Scientist: Our nanobody covers a patch of the antibiotic biosynthesis monooxygenase from Pseudomonas where a strand meets helical segments. The surface is largely apolar, with acidic and basic side chains dotted around it. Here are the two chains, each numbered sequentially as shown.
Target: MPQSSAVSHLVFARARKGQSEKLGARLLALIEPSRNASGCLSFALVNAPQDPDLWLISGSWASEDEMNNWLDAPHVQIFSEIVQTCMVSSLDFQTFATEQEAQAKALQMLRTI
Starting nanobody, our first template: QVQLQESGGGLVQAGGSLRLSCAASGSDFSNNNMGWYRQAPGKQRELVAHSFGDRLIVYADSVKGRFTISRDNAKNTVYLQMNSLKPEDTAVYYCNAWVRPRGFDFDDYWGQGTQVTVSS

Computed backbone of the complex, before any changes:
């Protein structure tokens, strides 16, 4: 029985017109380093089925400390890059105490698009 | 509609510090997605620091370790603490807000800018 001592997060990123493939490629570069980071339980990138400009990252971490260490890692500078180079019209980071709460939020946001 | 008002700019000697403030008014919103850009004469506007949601904060490499973004949600105000200022930091600093509407689209709002001048 998994006890939810983990912390989860979602990142929502919306591509500017014509930037979705570039955005997806840059976000994909986060996946393997993040999956290999200490405490990572899952880390995935999804393009919204009904909105090709919307990208979602979902991650789960064994502890809040390990998620915070990931936020300080060099590869997270990809978020600075996508903002600086105007790939996105929106970017948002939300944390959740449980993976269940994160999944519910993800489904809600993906269906309202 | 959101209105952003920057303050705290001015003239400062190299090595000095300034604290910029940006007060937001208008539409109901969280200030979790606010930040700062700057534009020097003859250059493109560039990211300085931006907060995105609960925990994600991004900084331009040129200011990392010297500048700190923070916020006061009760006052709808975001701050930029600028330490160890260099002449290269001279620019007009603009507050930016990505207001979180329903769904995933953000409205993008800008202040009028505040001048920061760093003398050597």
């Amino acid at each position: 029985m998994p006890q939810s001592s983990a912390v989860s997060h979602l990142v929502f990123a919306r591509a500017r017109k014509g930037q979705s493939e570039k955005l997806g490629a840059r976000l994909l570069a986060l996946i393997e380093p993040s999956r290999n980071a200490s405490g990572c339980l899952s880390f995935a990138l999804v393009n919204a089925p009904q909105d090709p400009d919307l990208w979602l990252i979902s991650g789960s971490w064994a502890s809040e400390d390990e998620m915070n260490n990931w936020l300080d890692a060099p590869h997270v500078q990809i978020f600075s890059e996508i903002v600086q180079t105007c790939m996105v019209s929106s970017l948002d980071f939300q944390t959740f105490a449980t993976e269940q709460e994160a999944q519910a939020k993800a489904l809600q946001m993906l269906r309202t698009i | 509609q959101v209105q952003l008002q920057e303050s705290g700019g001015g003239l400062v000697q190299a090595g000095g510090s300034l604290r910029l403030s940006c007060a937001a008014s208008g539409s109901d919103f969280s200030n979790n997605n606010m930040g700062w850009y700057r534009q020097a004469p003859g250059k493109q506007r560039e990211l300085v620091a931006h907060s995105f949601g609960d925990r994600l904060i991004v900084y331009a490499d040129s200011v990392k370790g010297r500048f700190t973004i923070s916020r006061d949600n009760a006052k709808n105000t975001v701050y930029l603490q600028m330490n160890s200022l260099k002449p290269e930091d001279t620019a007009v600093y603009y507050c930016n807000a990505w207001v979180r509407p329903r769904g995933f689209d953000f409205d993008d709002y800008w202040g009028q800018g505040t001048q920061v001048t760093v003398s050597s």

Colleague: On the target, F79, V83, L91, F93 and M109 supply much of the apolar surface, while E64, D92 and R14 supply charge. The binder reaches them mainly through CDR2 and CDR3. Both the structures and the binding outcomes we discuss are computed; nobody has measured them.

Scientist: The first mutant is W98->L + D108->E, both in CDR3. In the template, W98 packs against the target's S89, S90 and L91, while D108 has no steady contact. Someone in my group thinks this mutant binds more poorly than the template. Is that true?

Colleague: No, it is predicted to bind better, so it becomes the template. L98 keeps only S90, E108 still contacts nothing steadily, and F52 gains a backbone-to-backbone hydrogen bond with the target's F93. The contacts don't clearly explain the gain, and the two substitutions can't be separated.

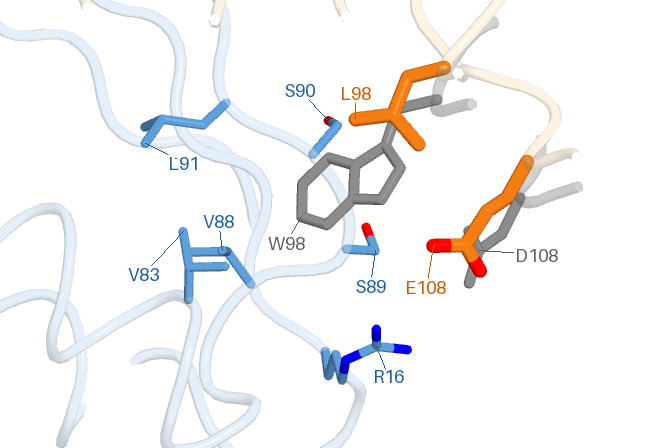
W98->L + D108->E, with the old side chains in gray, the new ones in orange and target residues including S89, S90 and L91 in blue. These views use one predicted model apiece and draw its polar contacts as dashes; the text goes by what most predictions agree on, which may be fewer bonds.

Scientist: Next is V58->N + L98->T. V58, in CDR2, packs on the target's F79 and S80; L98, in CDR3, rests on S90. Can this mutant out-bind the template?

Colleague: No, the prediction puts it far short, and the template stays. No trustworthy placement emerges for either new residue. Both substitutions swap an apolar side chain for a polar one, which probably suits F79 badly, but the pair hides which matters more.

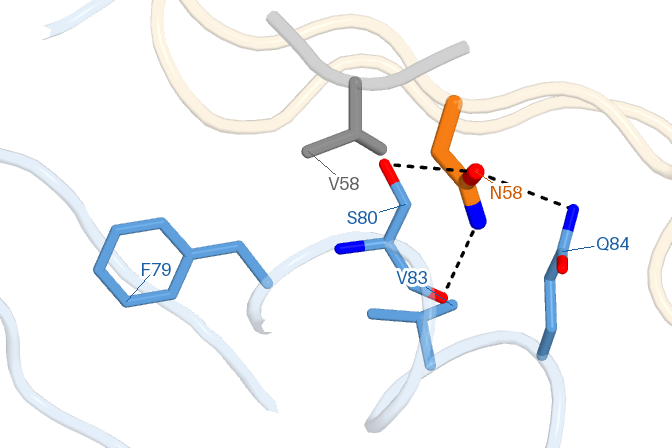
V58->N beside the target's F79, S80, V83 and Q84.

Scientist: Now F52->M, in CDR2. F52 packs on the target's V83 and L91, and its backbone pairs with that of F93. Does the mutant retain, exceed or fall short of the template's binding?

Colleague: It roughly retains it, by prediction, so the template is unchanged. M52 keeps all those contacts. Methionine is also large and apolar, which may be why it substitutes so evenly here.

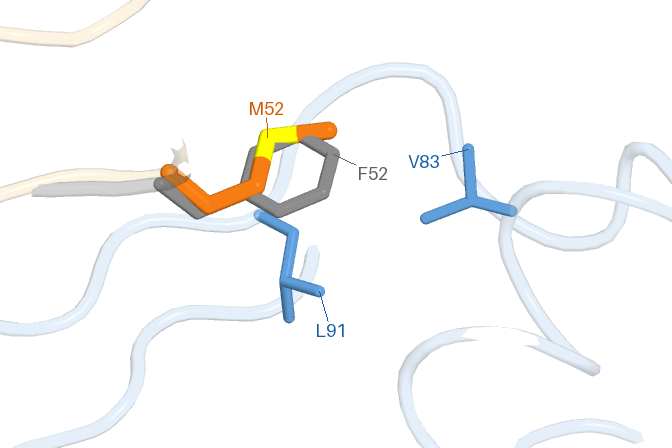
F52->M beside the target's V83 and L91.

Scientist: L56->R is also in CDR2. L56 sits against the target's F79, L91 and F93. Is complex formation favoured or disfavoured by this substitution?

Colleague: Strongly disfavoured, according to the prediction, and the template stands. The predicted complex is too uncertain to give R56 any dependable contacts. A likely reason is that arginine brings a charge, and more bulk, to an apolar cluster.

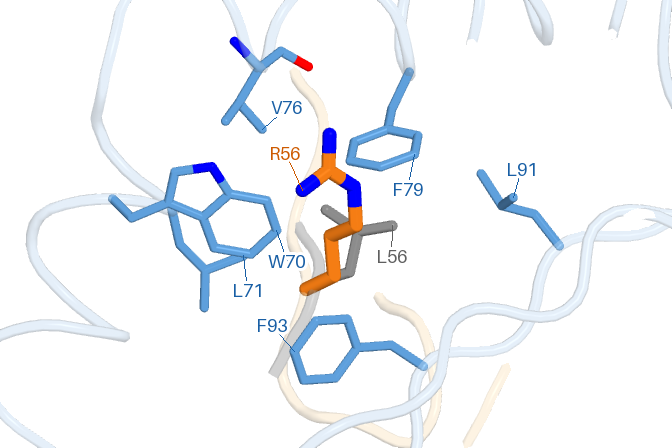
L56->R laid onto the earlier design's pose, near the target's F79, L91 and F93.

Scientist: The next mutant is N33->K + Y59->T. N33, in CDR1, makes only slight contact with the target's L91 and D92. Y59, in CDR2, gives a backbone hydrogen bond to S80. Would you class the effect on affinity as enhancing, neutral or detrimental?

Colleague: Detrimental, by prediction, so the template is kept. K33 does form a salt bridge with D92, as opposite charges can, but T59 loses the hydrogen bond and only grazes S80. The new salt bridge evidently doesn't make up for whatever else changes. D92 already has a partner in the binder's R100, so a second positive charge may add little.

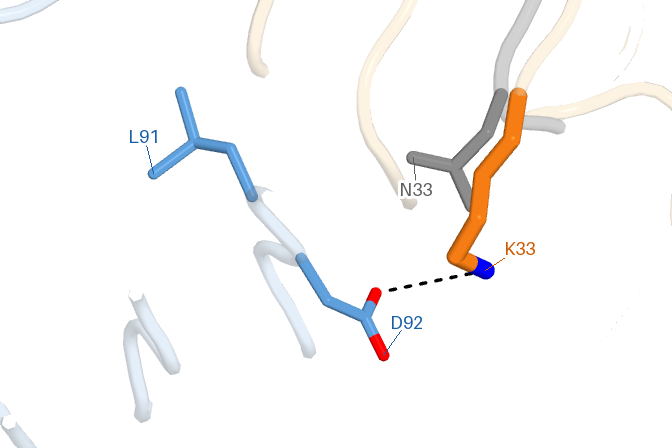
N33->K beside the target's L91 and D92.

Scientist: Two CDR3 positions change in R100->L + D105->W. R100 forms a salt bridge with the target's D92, and D105 forms one with R14. Is the mutant an improvement or a regression over the template?

Colleague: A large regression, as predicted, and the template remains. Neither L100 nor W105 gets a reliable placement. Both substitutions remove a charge that has an opposite partner on the target, which is the probable cost, though the shares can't be divided.

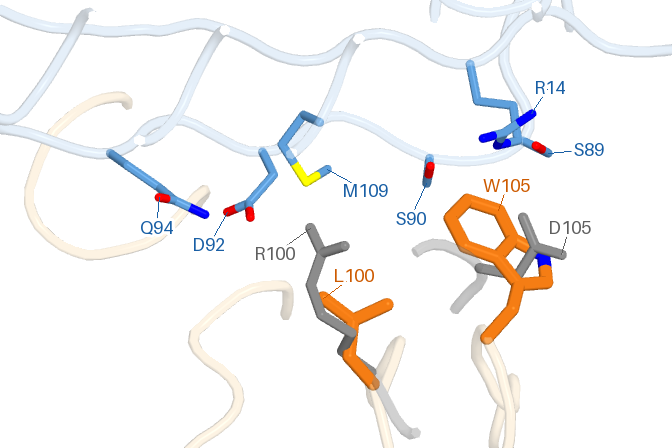
R100->L + D105->W laid onto the earlier design's pose, near target residues including R14, S90 and D92.

Scientist: In CDR2 we have G53->Y + D54->F. G53 lies lightly against the target's D92 and F93. D54 pairs backbone to backbone with F93, packs on Q94, and hydrogen-bonds through its side chain to both the backbone and the side chain of T95. Is it true, as I've heard suggested, that this mutant binds more poorly?

Colleague: Yes, far more poorly in the prediction, so we stay with the template. The modelled interface can't be trusted at either position. Phenylalanine can't replace the side-chain hydrogen bonds of D54, a plausible part of the loss, but the bulk added at G53 may contribute too.

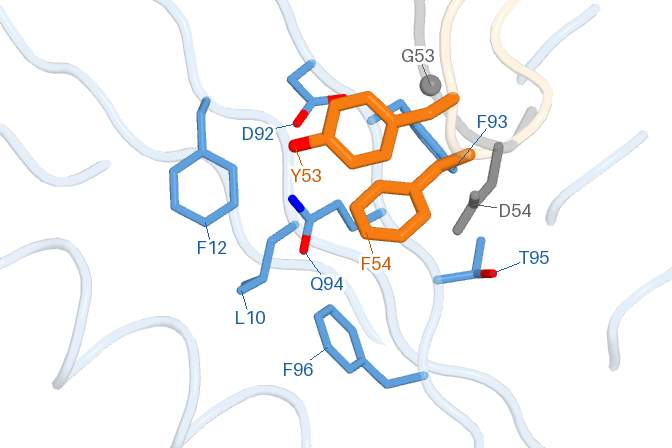
G53->Y + D54->F laid onto the earlier design's pose, near the target's D92, F93, Q94 and T95.

Scientist: V58->I + R100->Y joins a CDR2 substitution to a CDR3 one. V58 packs on the target's F79 and S80, and R100 holds D92 by a salt bridge. Can the mutant out-bind the template?

Colleague: No, it is expected to fall short, and the template carries on. I58 keeps its neighbours and adds V83, but Y100 only skims S90, L91 and D92. N33 gains a hydrogen bond to D92 and R55 touches T95, while D105 loses its salt bridge with R14 and F106 leaves D92. Lost charge pairing is the likelier cause, though the pair leaves this open.

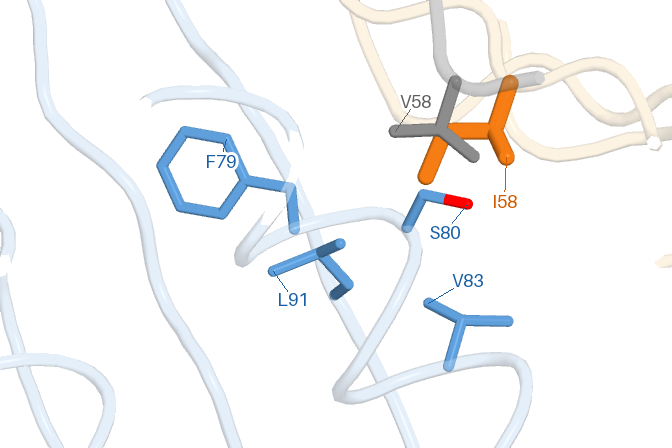
V58->I beside the target's F79, S80, V83 and L91.

Scientist: Back to CDR2 for F52->H. As before, F52 packs on the target's V83 and L91 and pairs through its backbone with F93. Does the mutant retain, exceed or fall short of the template's binding?

Colleague: Retains it, more or less, in the prediction; the template doesn't change. H52 keeps those contacts, and its side chain adds a hydrogen bond to the backbone of L91. Elsewhere, V58 reaches V83 and the backbone of D61 hydrogen-bonds to Q84. Why these extras bring no predicted gain isn't clear from the contacts.

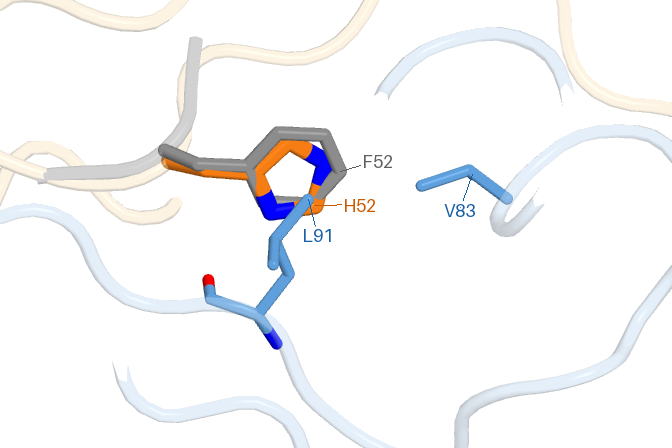
F52->H beside the target's V83 and L91.

Scientist: F52->L + R100->L puts leucine in both CDR2 and CDR3. F52 has the contacts I just gave, and R100 has its salt bridge with the target's D92. Is complex formation favoured or disfavoured?

Colleague: Heavily disfavoured, on the computed ranking, so the template holds. Neither leucine is placed with confidence. Leucine can't carry the charge that pairs with D92, so position 100 is the natural suspect, but this mutant doesn't isolate it.

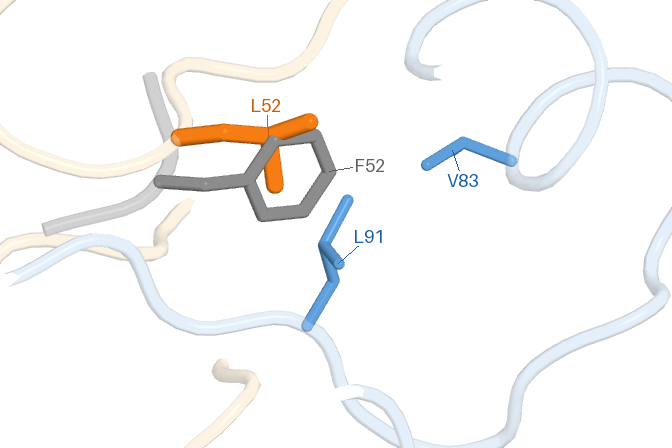
F52->L beside the target's V83 and L91.

Scientist: Then F104->I + F106->D, both in CDR3. In the present template F104 packs on the target's M109, and F106 packs on S90 and D92. Enhancing, neutral or detrimental for affinity?

Colleague: Detrimental, the prediction says, and the template is retained. I104 touches R14, L54 and M109, so that side keeps its packing. D106 packs on S90 and hydrogen-bonds to it, but no longer packs on D92; two acidic side chains would tend to repel. N33 gains a hydrogen bond to D92, while F52 loses its backbone pairing with F93. The repulsion is only a possible reason, since the substitutions come together.

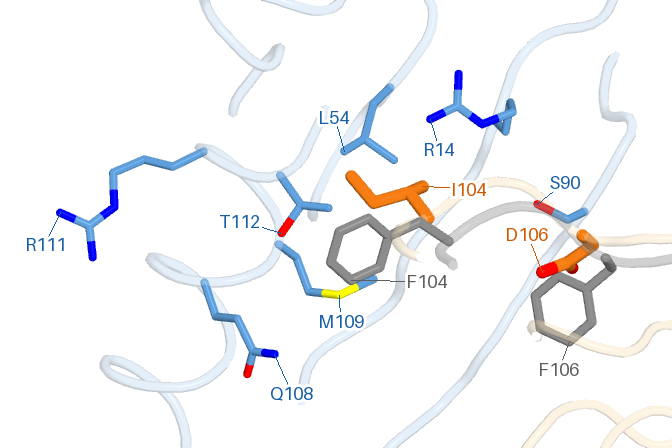
F104->I + F106->D beside target residues including R14, L54, S90 and M109.

Scientist: F52->W keeps an aromatic side chain in CDR2. F52 still packs on the target's V83 and L91 and pairs through its backbone with F93. Is the mutant an improvement or a regression?

Colleague: A regression, by prediction, so the template stays put. W52 keeps every one of those contacts and adds S90, so the contact pattern doesn't explain the loss. Tryptophan's extra size is one possibility, given that methionine and histidine are both tolerated here.

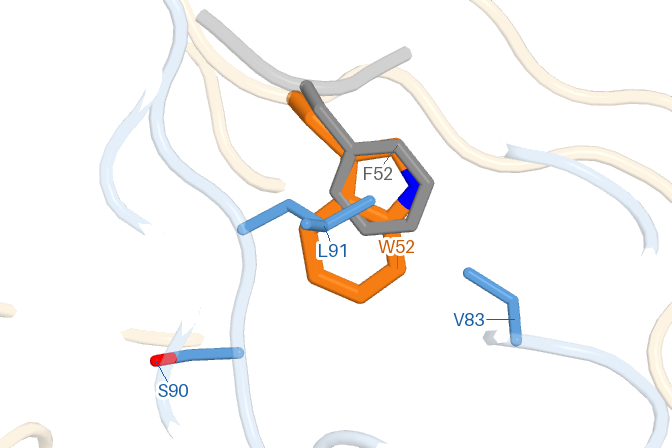
F52->W beside the target's V83, S90 and L91.

Scientist: V58->Y + R100->K changes CDR2 and CDR3 together. V58 rests on the target's F79 and S80, and R100 pairs with D92. I'm told this mutant binds more poorly than the template. Do you agree?

Colleague: Yes, and by a wide margin in the prediction; the template is kept. The structure is too unsure to assign contacts to Y58 or K100. Lysine keeps the positive charge, so tyrosine's larger size at position 58 may be the problem, but the two effects aren't separated.

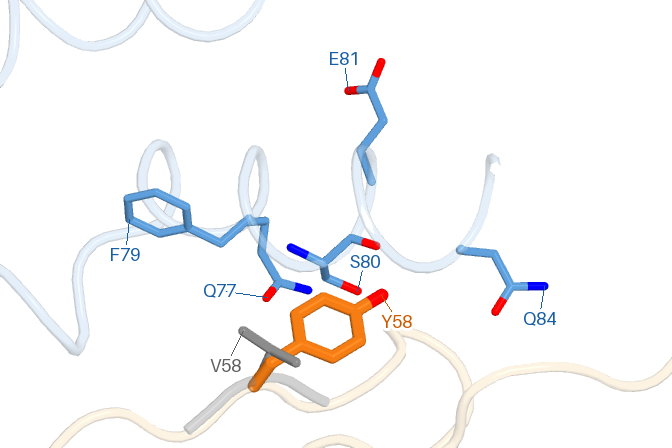
V58->Y laid onto the earlier design's pose, near target residues including F79 and S80.

Scientist: L56->F is a single CDR2 substitution. L56 packs on the target's F79, L91 and F93. Can the mutant out-bind the template?

Colleague: No, it is predicted to fall far short, and the template survives. F56 has no dependable placement. Phenylalanine is apolar like leucine, so apolar character alone doesn't seem to be enough; its larger size is a likely reason.

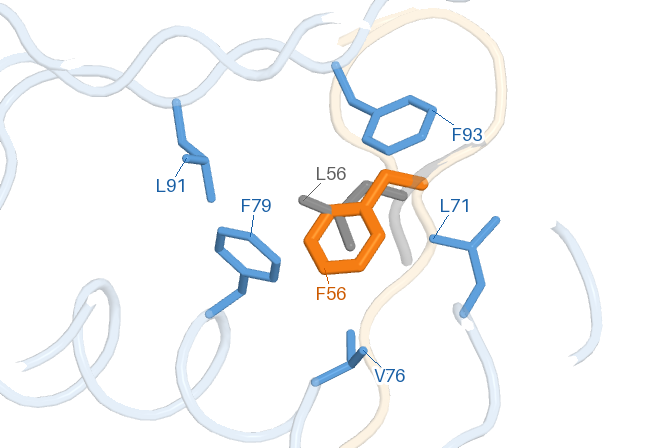
L56->F beside target residues including F79, L91 and F93.

Scientist: R100->P stands alone in CDR3, replacing the residue that forms a salt bridge with the target's D92. Does the mutant retain, exceed or fall short of the template's binding?

Colleague: Falls far short, as computed, so the template is unchanged. P100 isn't confidently positioned. Proline has no charge to offer D92, which probably accounts for at least part of the loss, and here no second substitution clouds the picture.

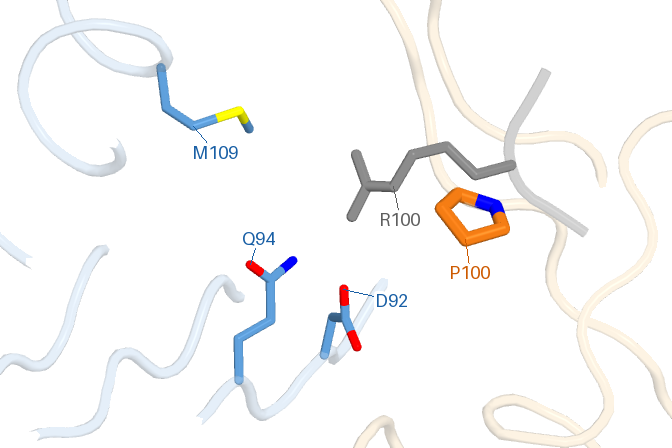
R100->P beside the target's D92, Q94 and M109.

Scientist: F104->V, in CDR3, is also a single substitution. F104 packs on the target's M109. Is complex formation favoured or disfavoured?

Colleague: Favoured, in the prediction, and V104 enters the template. It packs on both L54 and M109. A smaller apolar side chain may simply suit this spot better than the bulky ring.

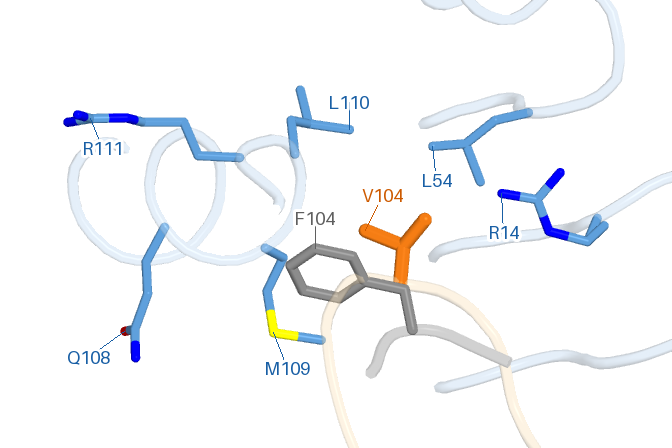
F104->V beside target residues including R14, L54 and M109.

Scientist: With V104 in place, the next mutant is D54->T + Y59->I, both in CDR2. D54 pairs with the backbone of the target's F93 and hydrogen-bonds through its side chain to T95, at both backbone and side chain. Y59 gives a backbone hydrogen bond to S80. How do you class the effect on affinity?

Colleague: Strongly detrimental, by prediction, so the template with V104 stays. T54 only brushes F93, and I59 only brushes S80, with all those hydrogen bonds gone. R55 also loses M67, and V104 loses L54. The missing hydrogen bonds are a reasonable explanation, though they can't be assigned to one substitution.

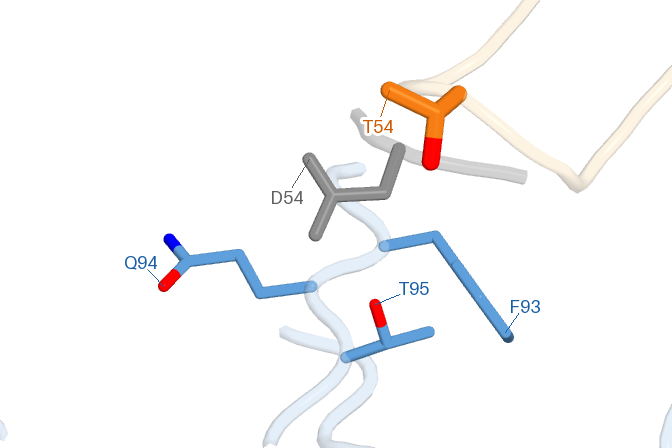
D54->T beside the target's F93, Q94 and T95.

Scientist: P101->V + G103->P changes two more CDR3 positions. P101 has no steady contact, and G103 lies only lightly on the target's M109 and T112. Improvement or regression?

Colleague: An improvement, the prediction suggests, and the mutant becomes the template. V101 still contacts nothing steadily, while P103 packs on M109 and T112. V104 adds F12 and a backbone hydrogen bond to R14, and L47, in the framework, gains one to Q84. Proline offers more apolar surface than glycine, which may help, but V101 can't be ruled out as a contributor.

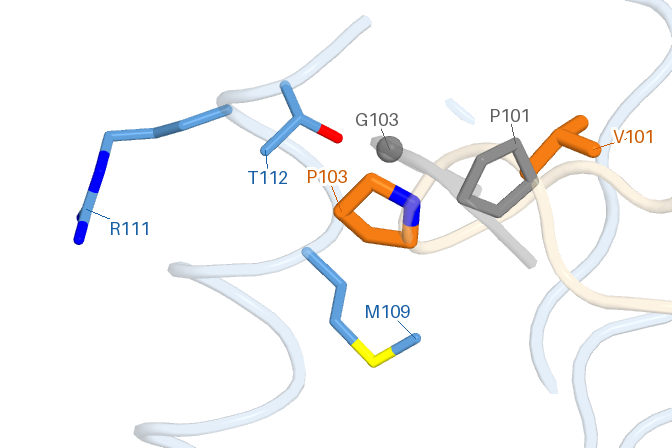
P101->V + G103->P beside the target's M109, R111 and T112.

Scientist: So that last template is the best design overall?

Colleague: Yes. It carries W98->L, P101->V, G103->P, F104->V and D108->E, and it is predicted to bind far better than the starting nanobody.
Final design: QVQLQESGGGLVQAGGSLRLSCAASGSDFSNNNMGWYRQAPGKQRELVAHSFGDRLIVYADSVKGRFTISRDNAKNTVYLQMNSLKPEDTAVYYCNALVRVRPVDFDEYWGQGTQVTVSS

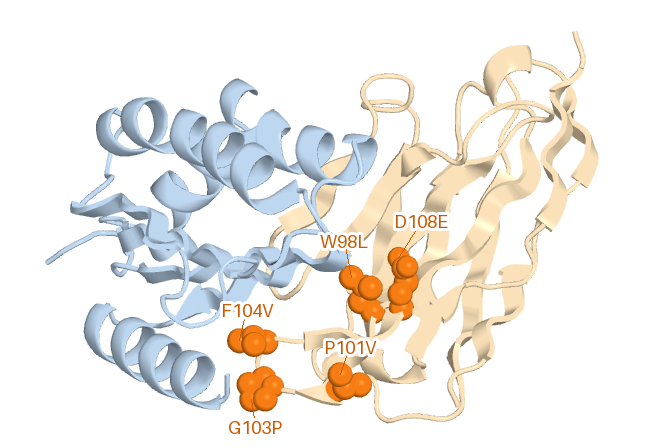
The whole final complex, with the target in pale blue, the binder in pale orange and the side chains that differ from the start as orange spheres.

Scientist: What does this target want from a binder, then?

Colleague: In CDR2, the predictions favor leucine at 56, against F79 and F93; both arginine and phenylalanine cost a great deal there. Position 52 is more forgiving: phenylalanine, methionine and histidine rank about alike over V83 and L91, but tryptophan does worse. They also favor keeping D54, with its hydrogen bonds to F93 and T95, and a compact apolar V58 on F79 and S80, although those positions were only changed alongside others. R55 was never varied, but its salt bridge with E64 and hydrogen bond to N68 argue for leaving it alone.

In CDR3, keep a positive charge at 100 for D92. Proline alone is costly there, and every mutant that changes R100 does worse, even the one with lysine. D105 pairs with R14 and is best left acidic, though its one substitution came with another. Small apolar V104 suits the pocket around F12, L54 and M109, and P103 beside it probably helps against M109 and T112.

What to avoid is bulk or charge at 56, tryptophan at 52, and loss of the charge facing D92. Extra contacts are no guarantee either: some mutants gain them and still rank no better, or worse.